The target was a gamma-glutamylcyclotransferase family protein from Hyphomicrobiales, with the sequence: MRIFAFGTLKKGYALHDEGLSDAEFLGNYRTVQRFPMLIAGSWFAPMMLDAPGKGLRVKGELYNIAESKLPLLDALESVGSPGHFRKSIQVCRDDGSETGWAFAFLKSPDLAIPVHSGYLDEYTDGRFVPPWERQK

The starting binder was a 116-residue nanobody (VHH): QLQLVESGGGLVQAGGSLRLSCTASGSAYILGWFRQGPGKEREFVAVIRTDDGITYYVDSVKGRFTISRDNAKNTLYLQMNSLKSEDTAVYYCAALGAPGYYGTYWGKGTRVTVSS

In silico complex, binder last:
């Protein structure tokens, strides 16, 4: 089962070690469709919005996981809370090769308040505050 | 350092029930259970998000296992019903997302053997 990590699940980012540290890395990929991806919310989250056709083609990492691990990723990405969901999307290498389907974790546009950036093609912001570091 | 102490493992007949417990010495964003069967890699079983109580299960245990939590005792439970031989494993309590911690914390595990 393939996961496209564009945000905090990427290597070196806040959720990677909990979610994907034991996963097989398949390489660097980019969304086939354009998506609005931006830094938003009170905790500076990278949000890819469920509005395909707008924004940019988003760069990320592709991983292979056991199907049995998918619910853990859903938990880490808050799938089941309003506006948080997992969607199957097409991704490919930069040259358009190896096009295929992968799961990505998208958010409703309603969650993107306040906005801290324009549309991005790559997440490199360092301000994200993970849930366990909030409200100390 | 976050400590996780499991208990409740044992030998049980197929179709039977068993309840696992895990006492945590601190807080985490996600608490749950993983298992490692003979000759297999450790696999996800069930987790609970501690801020909203939403639960997640691997498909093979849905409807048979129930994860729950006693917040006052900082204790996590796994109720295992309708046990099958493929449920035989060492069950590990796990904590993901603890303040000041990197990665996943693991208990030492408790062994569950399901006889046919």
């Amino acid at each position: 089962m393939r996961i496209f990590a564009f945000g905090t699940l990427k290597k070196g980012y806040a959720l990677h070690d909990e979610g994907l540290s034991d996963a097989e890395f398949l390489g660097n990929y980019r969304t086939v469709q354009r998506f609005p991806m931006l830094i938003a919310g009170s905790w500076f989250a990278p949000m890819m919005l469920d509005a395909p056709g707008k924004g940019l083609r988003v760069k990320g990492e592709l991983y292979n996981i056991a199907e049995s691990k998918l619910p853990l990723l859903d938990a880490l990405e808050s799938v089941g809370s309003p506006g948080h969901f997992r969607k199957s999307i097409q991704v490919c290498r930069d040259d358009g090769s190896e096009t295929g389907w992968a799961f990505a974790f998208l958010k409703s546009p309603d969650l993107a308040i306040p906005v801290h950036s324009g549309y991005l093609d790559e997440y490199t912001d360092g301000r994200f505050v993970p849930p366990w570091e909030r409200q100390k | 350092q976050l400590q996780l102490v499991e208990s409740g493992g044992g030998l049980v007949q197929a179709g039977g029930s068993l309840r696992l417990s895990c006492t945590a010495s601190g807080s985490a964003y996600i608490l749950g259970w993983f298992r490692q069967g003979p000759g297999k890699e450790r696999e996800f079983v069930a987790v609970i998000r501690t801020d909203d109580g939403i639960t997640y299960y691997v498909d093979s245990v849905k409807g048979r296992f129930t994860i729950s939590r006693d917040n006052a005792k900082n204790t996590l439970y796994l109720q295992m019903n309708s046990l099958k031989s493929e449920d035989t494993a060492v069950y590990y309590c796990a904590a993901l997302g603890a303040p000041g911690y990197y990665g996943t914390y693991w208990g030492k595990g408790t062994r569950v053997t399901v006889s046919s």

The site comprised a helical stretch of the target from Glu67 to Leu76, the following loop from Ser78 to Pro82, and helical patches around Glu18 and Trp132. Binder residues Ile30, Phe34, Phe44, Tyr56 and Leu96 covered the nonpolar surface formed by target Pro71, Leu72, Ala75 and Leu76. Binder Arg49 reached the loop, while Tyr29 lay against target Pro131 and Trp132. Residues are numbered sequentially along each chain, without an antibody scheme. Every structure and outcome described here was predicted by computation, and none was measured.

The first trial, Leu96Ile, left the ranking essentially unchanged. Leucine had touched target Glu18 and Leu72, whereas its β-branched isomer reached only Glu18. Elsewhere, binder Asp52 and Ile54 gained contacts with the target loop, possibly offsetting the loss. The starting design remained the baseline, the design on which the next substitution was made.

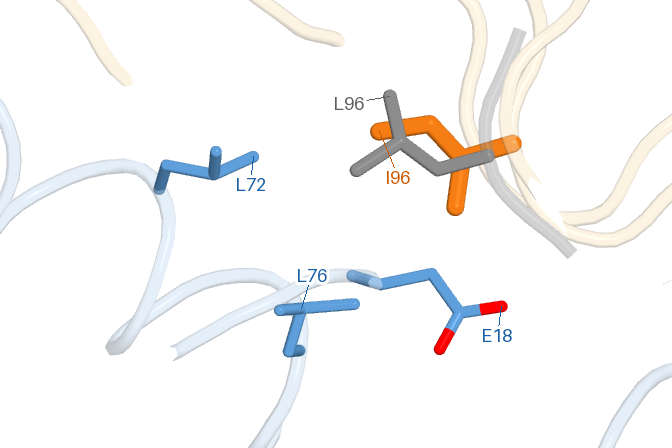
Leu96Ile, with the old side chain in gray, the new one in orange, and target Glu18, Leu72 and Leu76 in blue. Throughout, dashed lines are the polar contacts of just the one model drawn; the discussion ignores those that don't recur across predictions.

Arg49Tyr and Pro99Phe, tried together, ranked far lower and were discarded. Arginine had hydrogen-bonded to the target's Ala75 backbone and to Ser81; tyrosine instead engaged Pro71 and Asp74. Phe99 met target Ala75 and Pro131, and the nanobody as a whole sat differently. The two aromatic rings may have been incompatible with the original arrangement, although neither could be blamed individually.

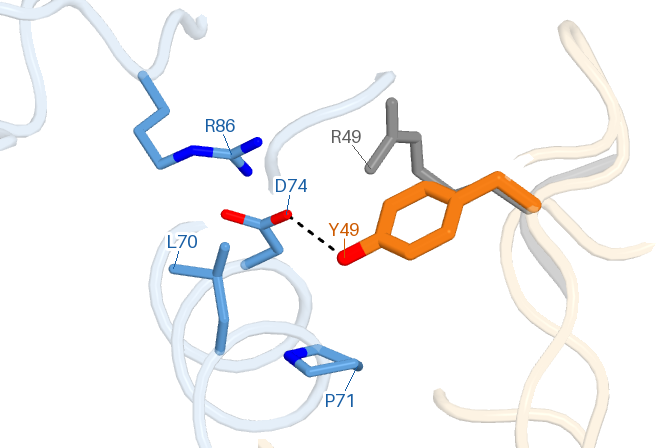
Arg49Tyr near target Pro71, Asp74 and Arg86, with the old binder superimposed on the new pose.

Ile54Arg outperformed the baseline in silico. Isoleucine had only grazed target Gly80 and Ser81, but arginine hydrogen-bonded to both, in the case of Gly80 through the backbone. A long hydrogen-bond donor probably suited this polar loop better than a short hydrocarbon. Binder Arg49 also moved its hydrogen bond from target Ser81 to Ser78. The substitution was carried forward.

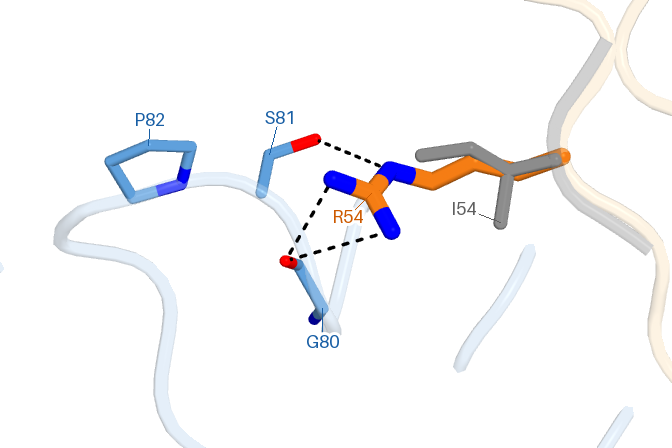
Ile54Arg beside target Gly80, Ser81 and Pro82.

The next trial combined Arg54His with Tyr102Phe, and the predicted effect was negative. The shorter histidine lost the hydrogen bonds to the loop. Phe102 made no stable contact, where tyrosine had rested against target Ala14, Pro130 and Trp132. The hydrogen bond from the binder's Gly100 backbone to target Glu133 also disappeared. Either substitution could have been responsible, and neither was kept.

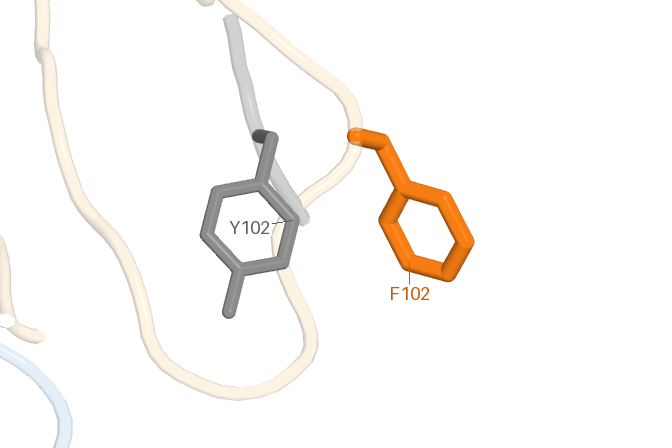
Tyr102Phe, with the old binder superimposed on the new pose and no target residue near enough to draw.

Gly97Arg was markedly inferior by the score and was rejected. Glycine had made only marginal contact, whereas arginine pressed against target Leu15 and Trp132. Its binder neighbours, however, lost partners: Leu96 left target Leu72, Gly100 its bond to Glu133, and Tyr102 left Ala14. Accommodating the large side chain apparently displaced this binder loop.

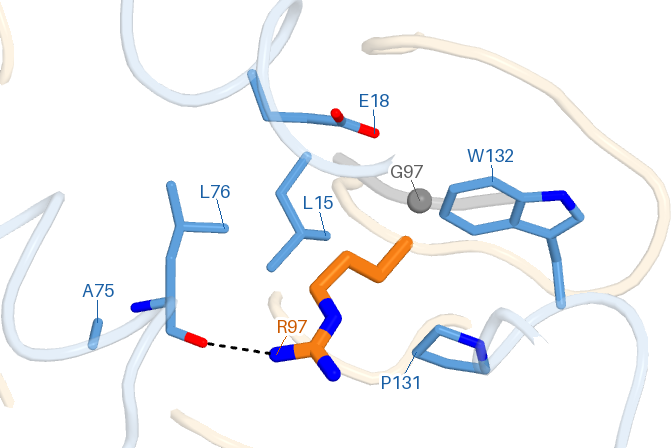
Gly97Arg among target Leu15, Glu18, Leu76, Pro131 and Trp132.

Gly103Tyr underperformed by a wide margin in silico. The glycine backbone had hydrogen-bonded to target Glu18, which tyrosine merely brushed, and binder Gly100 again lost its bond to Glu133. Glycine permits backbone angles that are unfavourable for other residues, and the loop may have depended on that freedom. Gly103 was retained.

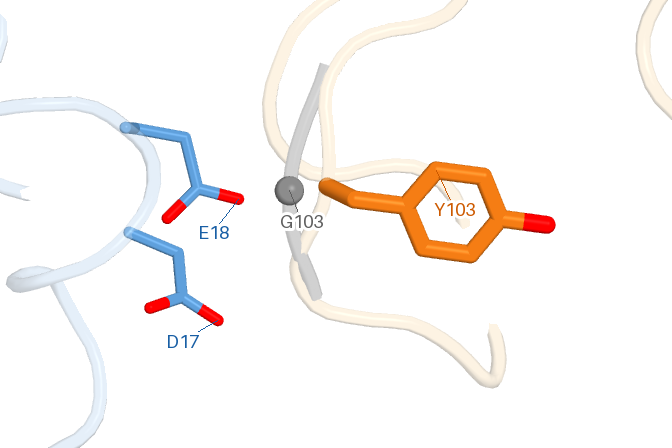
Gly103Tyr next to target Asp17 and Glu18.

Arg49Lys together with Ala98Ile ranked higher, and the pair entered the baseline. Lysine preserved arginine's hydrogen bonds to the target's Ala75 backbone and Ser78, while Ile98, like alanine, scarcely reached Trp132 and Glu133. Binder Pro99 settled against target Trp132 as Tyr102 withdrew from it, and binder Asp59 approached the like-charged target Glu67. These mixed changes did not clearly explain the gain or assign it to either substitution.

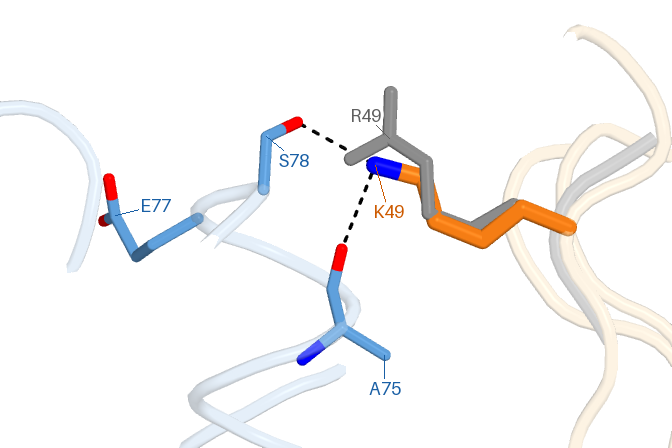
Arg49Lys with target Ala75, Glu77 and Ser78.

For Tyr29Asn combined with the reversion Lys49Arg, the predicted effect was strongly negative, and the baseline stood. Asn29 still met target Trp132 but no longer Pro131. Arg49 kept the hydrogen bonds of lysine without its close fit against target Ala75. Because aromatic rings stack well on proline and tryptophan, losing the tyrosine was a plausible cause, though it was not tested alone.

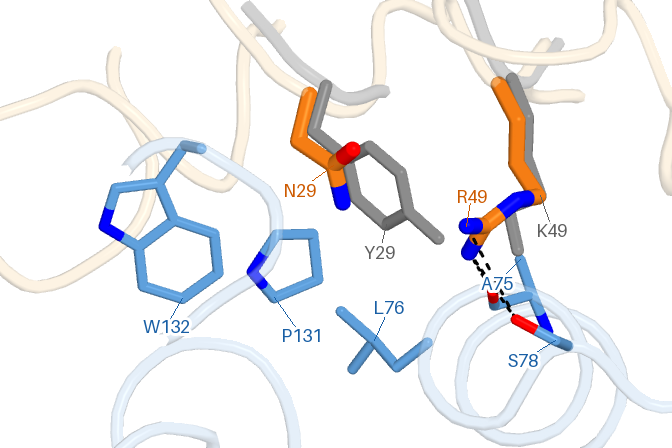
Lys49Arg and Tyr29Asn with target Ala75, Ser78, Pro131 and Trp132.

A design carrying Ile98Ala and Pro99Gly ranked lower and was set aside. Neither smaller residue held a lasting contact, so proline's contact with target Trp132 was lost, as was the bond from binder Gly100 to Glu133. Exchanging rigid proline for flexible glycine may have loosened the loop, but a contribution from position 98 could not be excluded.

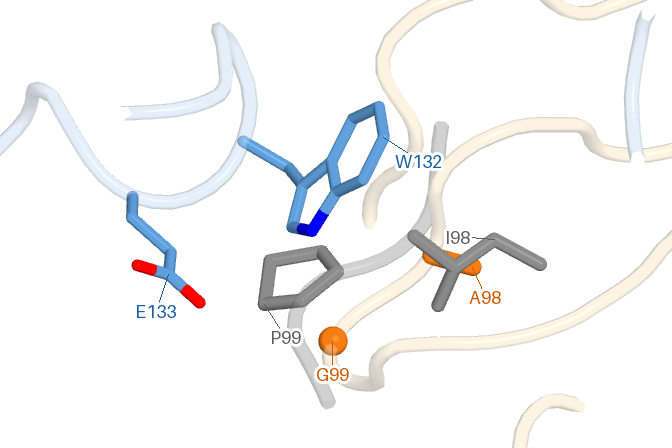
Pro99Gly and Ile98Ala opposite target Trp132 and Glu133.

Lys49Asn, made alone, underperformed the baseline in silico. Asparagine stayed near target Ala75 and Ser78 but hydrogen-bonded to neither, presumably because it lacked the reach of lysine or arginine. New bonds from binder Tyr29 to target Ser78 and from binder Asp52 to Ser81 evidently did not compensate, and lysine was kept.

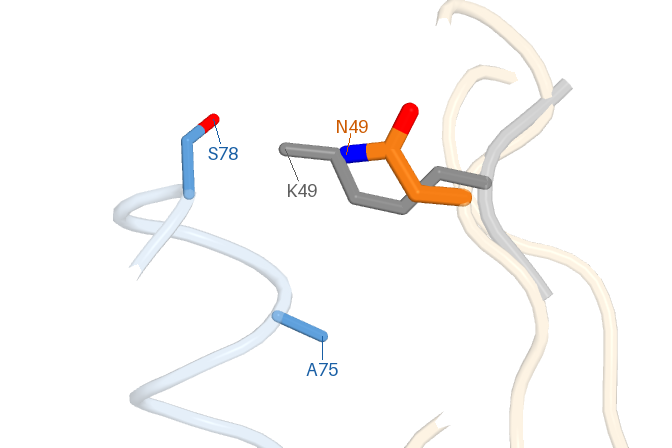
Lys49Asn beside target Ala75 and Ser78.

The pairing of Tyr29Arg and Gly97Leu proved inferior by the score. Arg29 gave up the contact with target Trp132 and brought a positive charge close to target Arg134. Leu97 found nonpolar partners in target Leu76, Pro131 and Trp132, and new hydrogen bonds formed elsewhere, but binder Leu96, Pro99 and Gly100 lost their respective interactions with Glu18, Trp132 and Glu133. Repulsion, loop rearrangement or both may have outweighed the gains, and the pair was dropped.

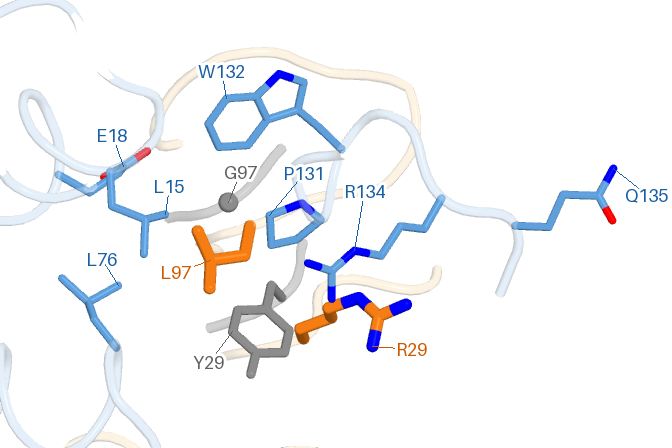
Tyr29Arg and Gly97Leu among target Leu76, Pro131, Trp132 and Arg134.

Tyr102Thr was superior by the score. In this baseline the tyrosine only skimmed target Asp17 and Glu18, whereas threonine sat against Asp17. A compact polar residue seemed to fit this acidic edge better than a largely unengaged ring. Thr102 became part of the baseline.

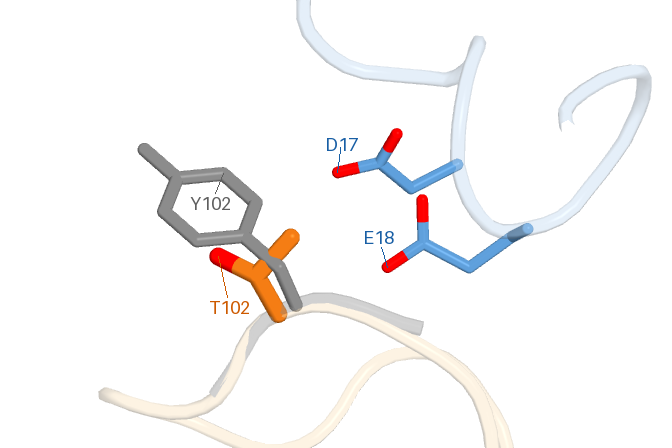
Tyr102Thr next to target Asp17 and Glu18.

Tyr29Gly with Arg54Asn had a negative predicted effect and was not adopted. Without a side chain, position 29 lost target Pro131 and retained only a trace of contact with Trp132. Asn54, although polar, failed to reproduce arginine's hydrogen bonds to target Gly80 and Ser81. Separate parts of the interface were thus thinned at once, and their costs could not be apportioned.

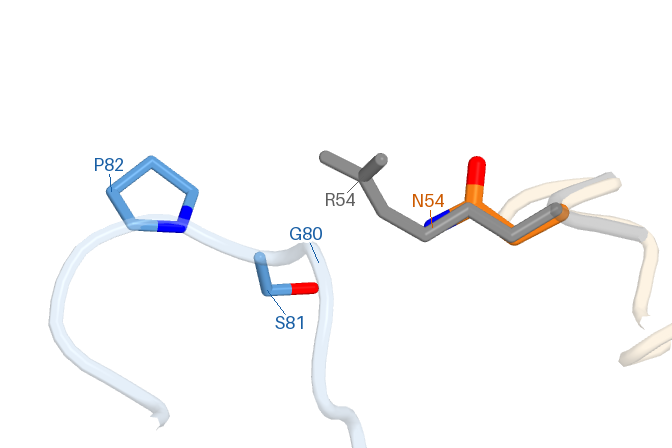
Arg54Asn with target Gly80, Ser81 and Pro82.

Ile30Leu was neutral in silico, so isoleucine stayed. Both isomers lay against target Ala75 and Leu76, suggesting that either aliphatic shape served this nonpolar patch. Binder Lys49 lost its hold on Ala75, including the backbone hydrogen bond, without an evident penalty.

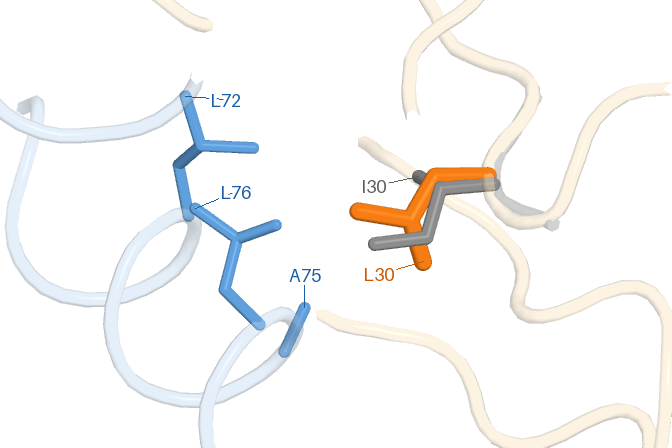
Ile30Leu against target Ala75 and Leu76.

Val47Leu ranked lower than the baseline and was not kept. Leucine made fuller contact than valine with target Leu72 and Ala75, but binder Phe34 and Phe44 lost Leu72, and binder Ile30 lost Ala75. The extra carbon probably crowded a surface that these neighbours already covered well.

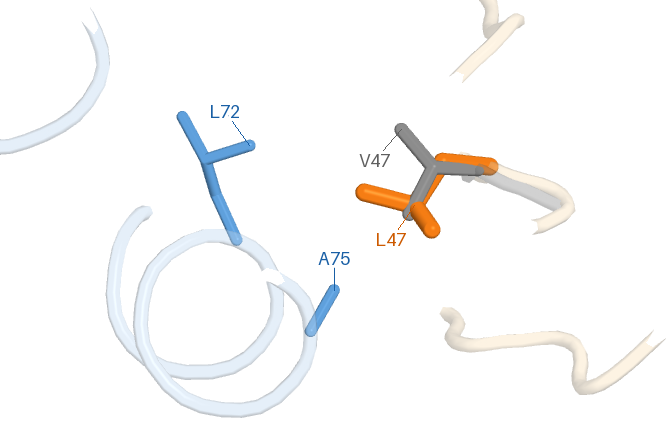
Val47Leu facing target Leu72 and Ala75.

Gly100Arg ranked about level with the baseline and did not replace it. The hydrogen bond to target Glu133 came from the binder's backbone and survived the change of side chain. No salt bridge to the glutamate appeared, which may be why the added positive charge brought no predicted benefit.

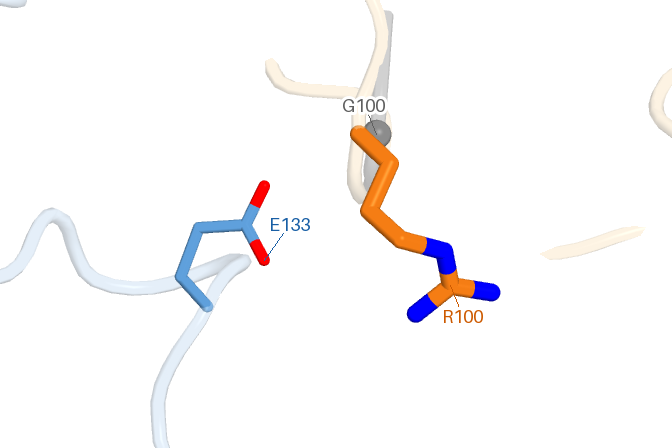
Gly100Arg beside target Glu133.

The best design overall carried Arg49Lys, Ile54Arg, Ala98Ile and Tyr102Thr. It ranked far higher than the starting nanobody, and its interface was predicted with confidence. Its sequence was: QLQLVESGGGLVQAGGSLRLSCTASGSAYILGWFRQGPGKEREFVAVIKTDDGRTYYVDSVKGRFTISRDNAKNTLYLQMNSLKSEDTAVYYCAALGIPGYTGTYWGKGTRVTVSS

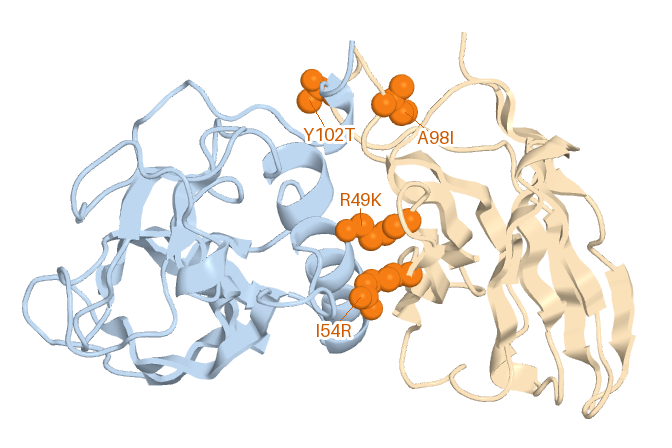
The final complex, with the target in pale blue, the binder in pale orange, and side chains that differ from the start as orange spheres.

Taken together, the predictions favoured a binder that covered the target's Pro71 to Leu76 surface with aliphatic residues at positions 30 and 96 and aromatic ones at 34, 44 and 56, although those aromatics were never varied. Positions 30 and 96 tolerated an isomer, while position 47 did better with valine than leucine. Toward target Ala75 and the adjoining loop, the predictions preferred long, flexible hydrogen-bond donors, namely Lys49 and Arg54. Target Trp132 was best accompanied by the rings of binder Tyr29 and Pro99, though that evidence came only from paired substitutions.

The target's acidic residues were served by a compact Thr102 against Asp17 and by backbone hydrogen bonds from binder position 100 to Glu133 and from Gly103 to Glu18. The bond to Glu133 was repeatedly absent from lower-ranking designs. The changes to avoid, by these predictions, were shorter side chains at 49 and 54, removal of the ring at 29, and bulk at glycines 97 and 103. A larger residue that gained contacts of its own was disfavoured when its neighbours lost theirs.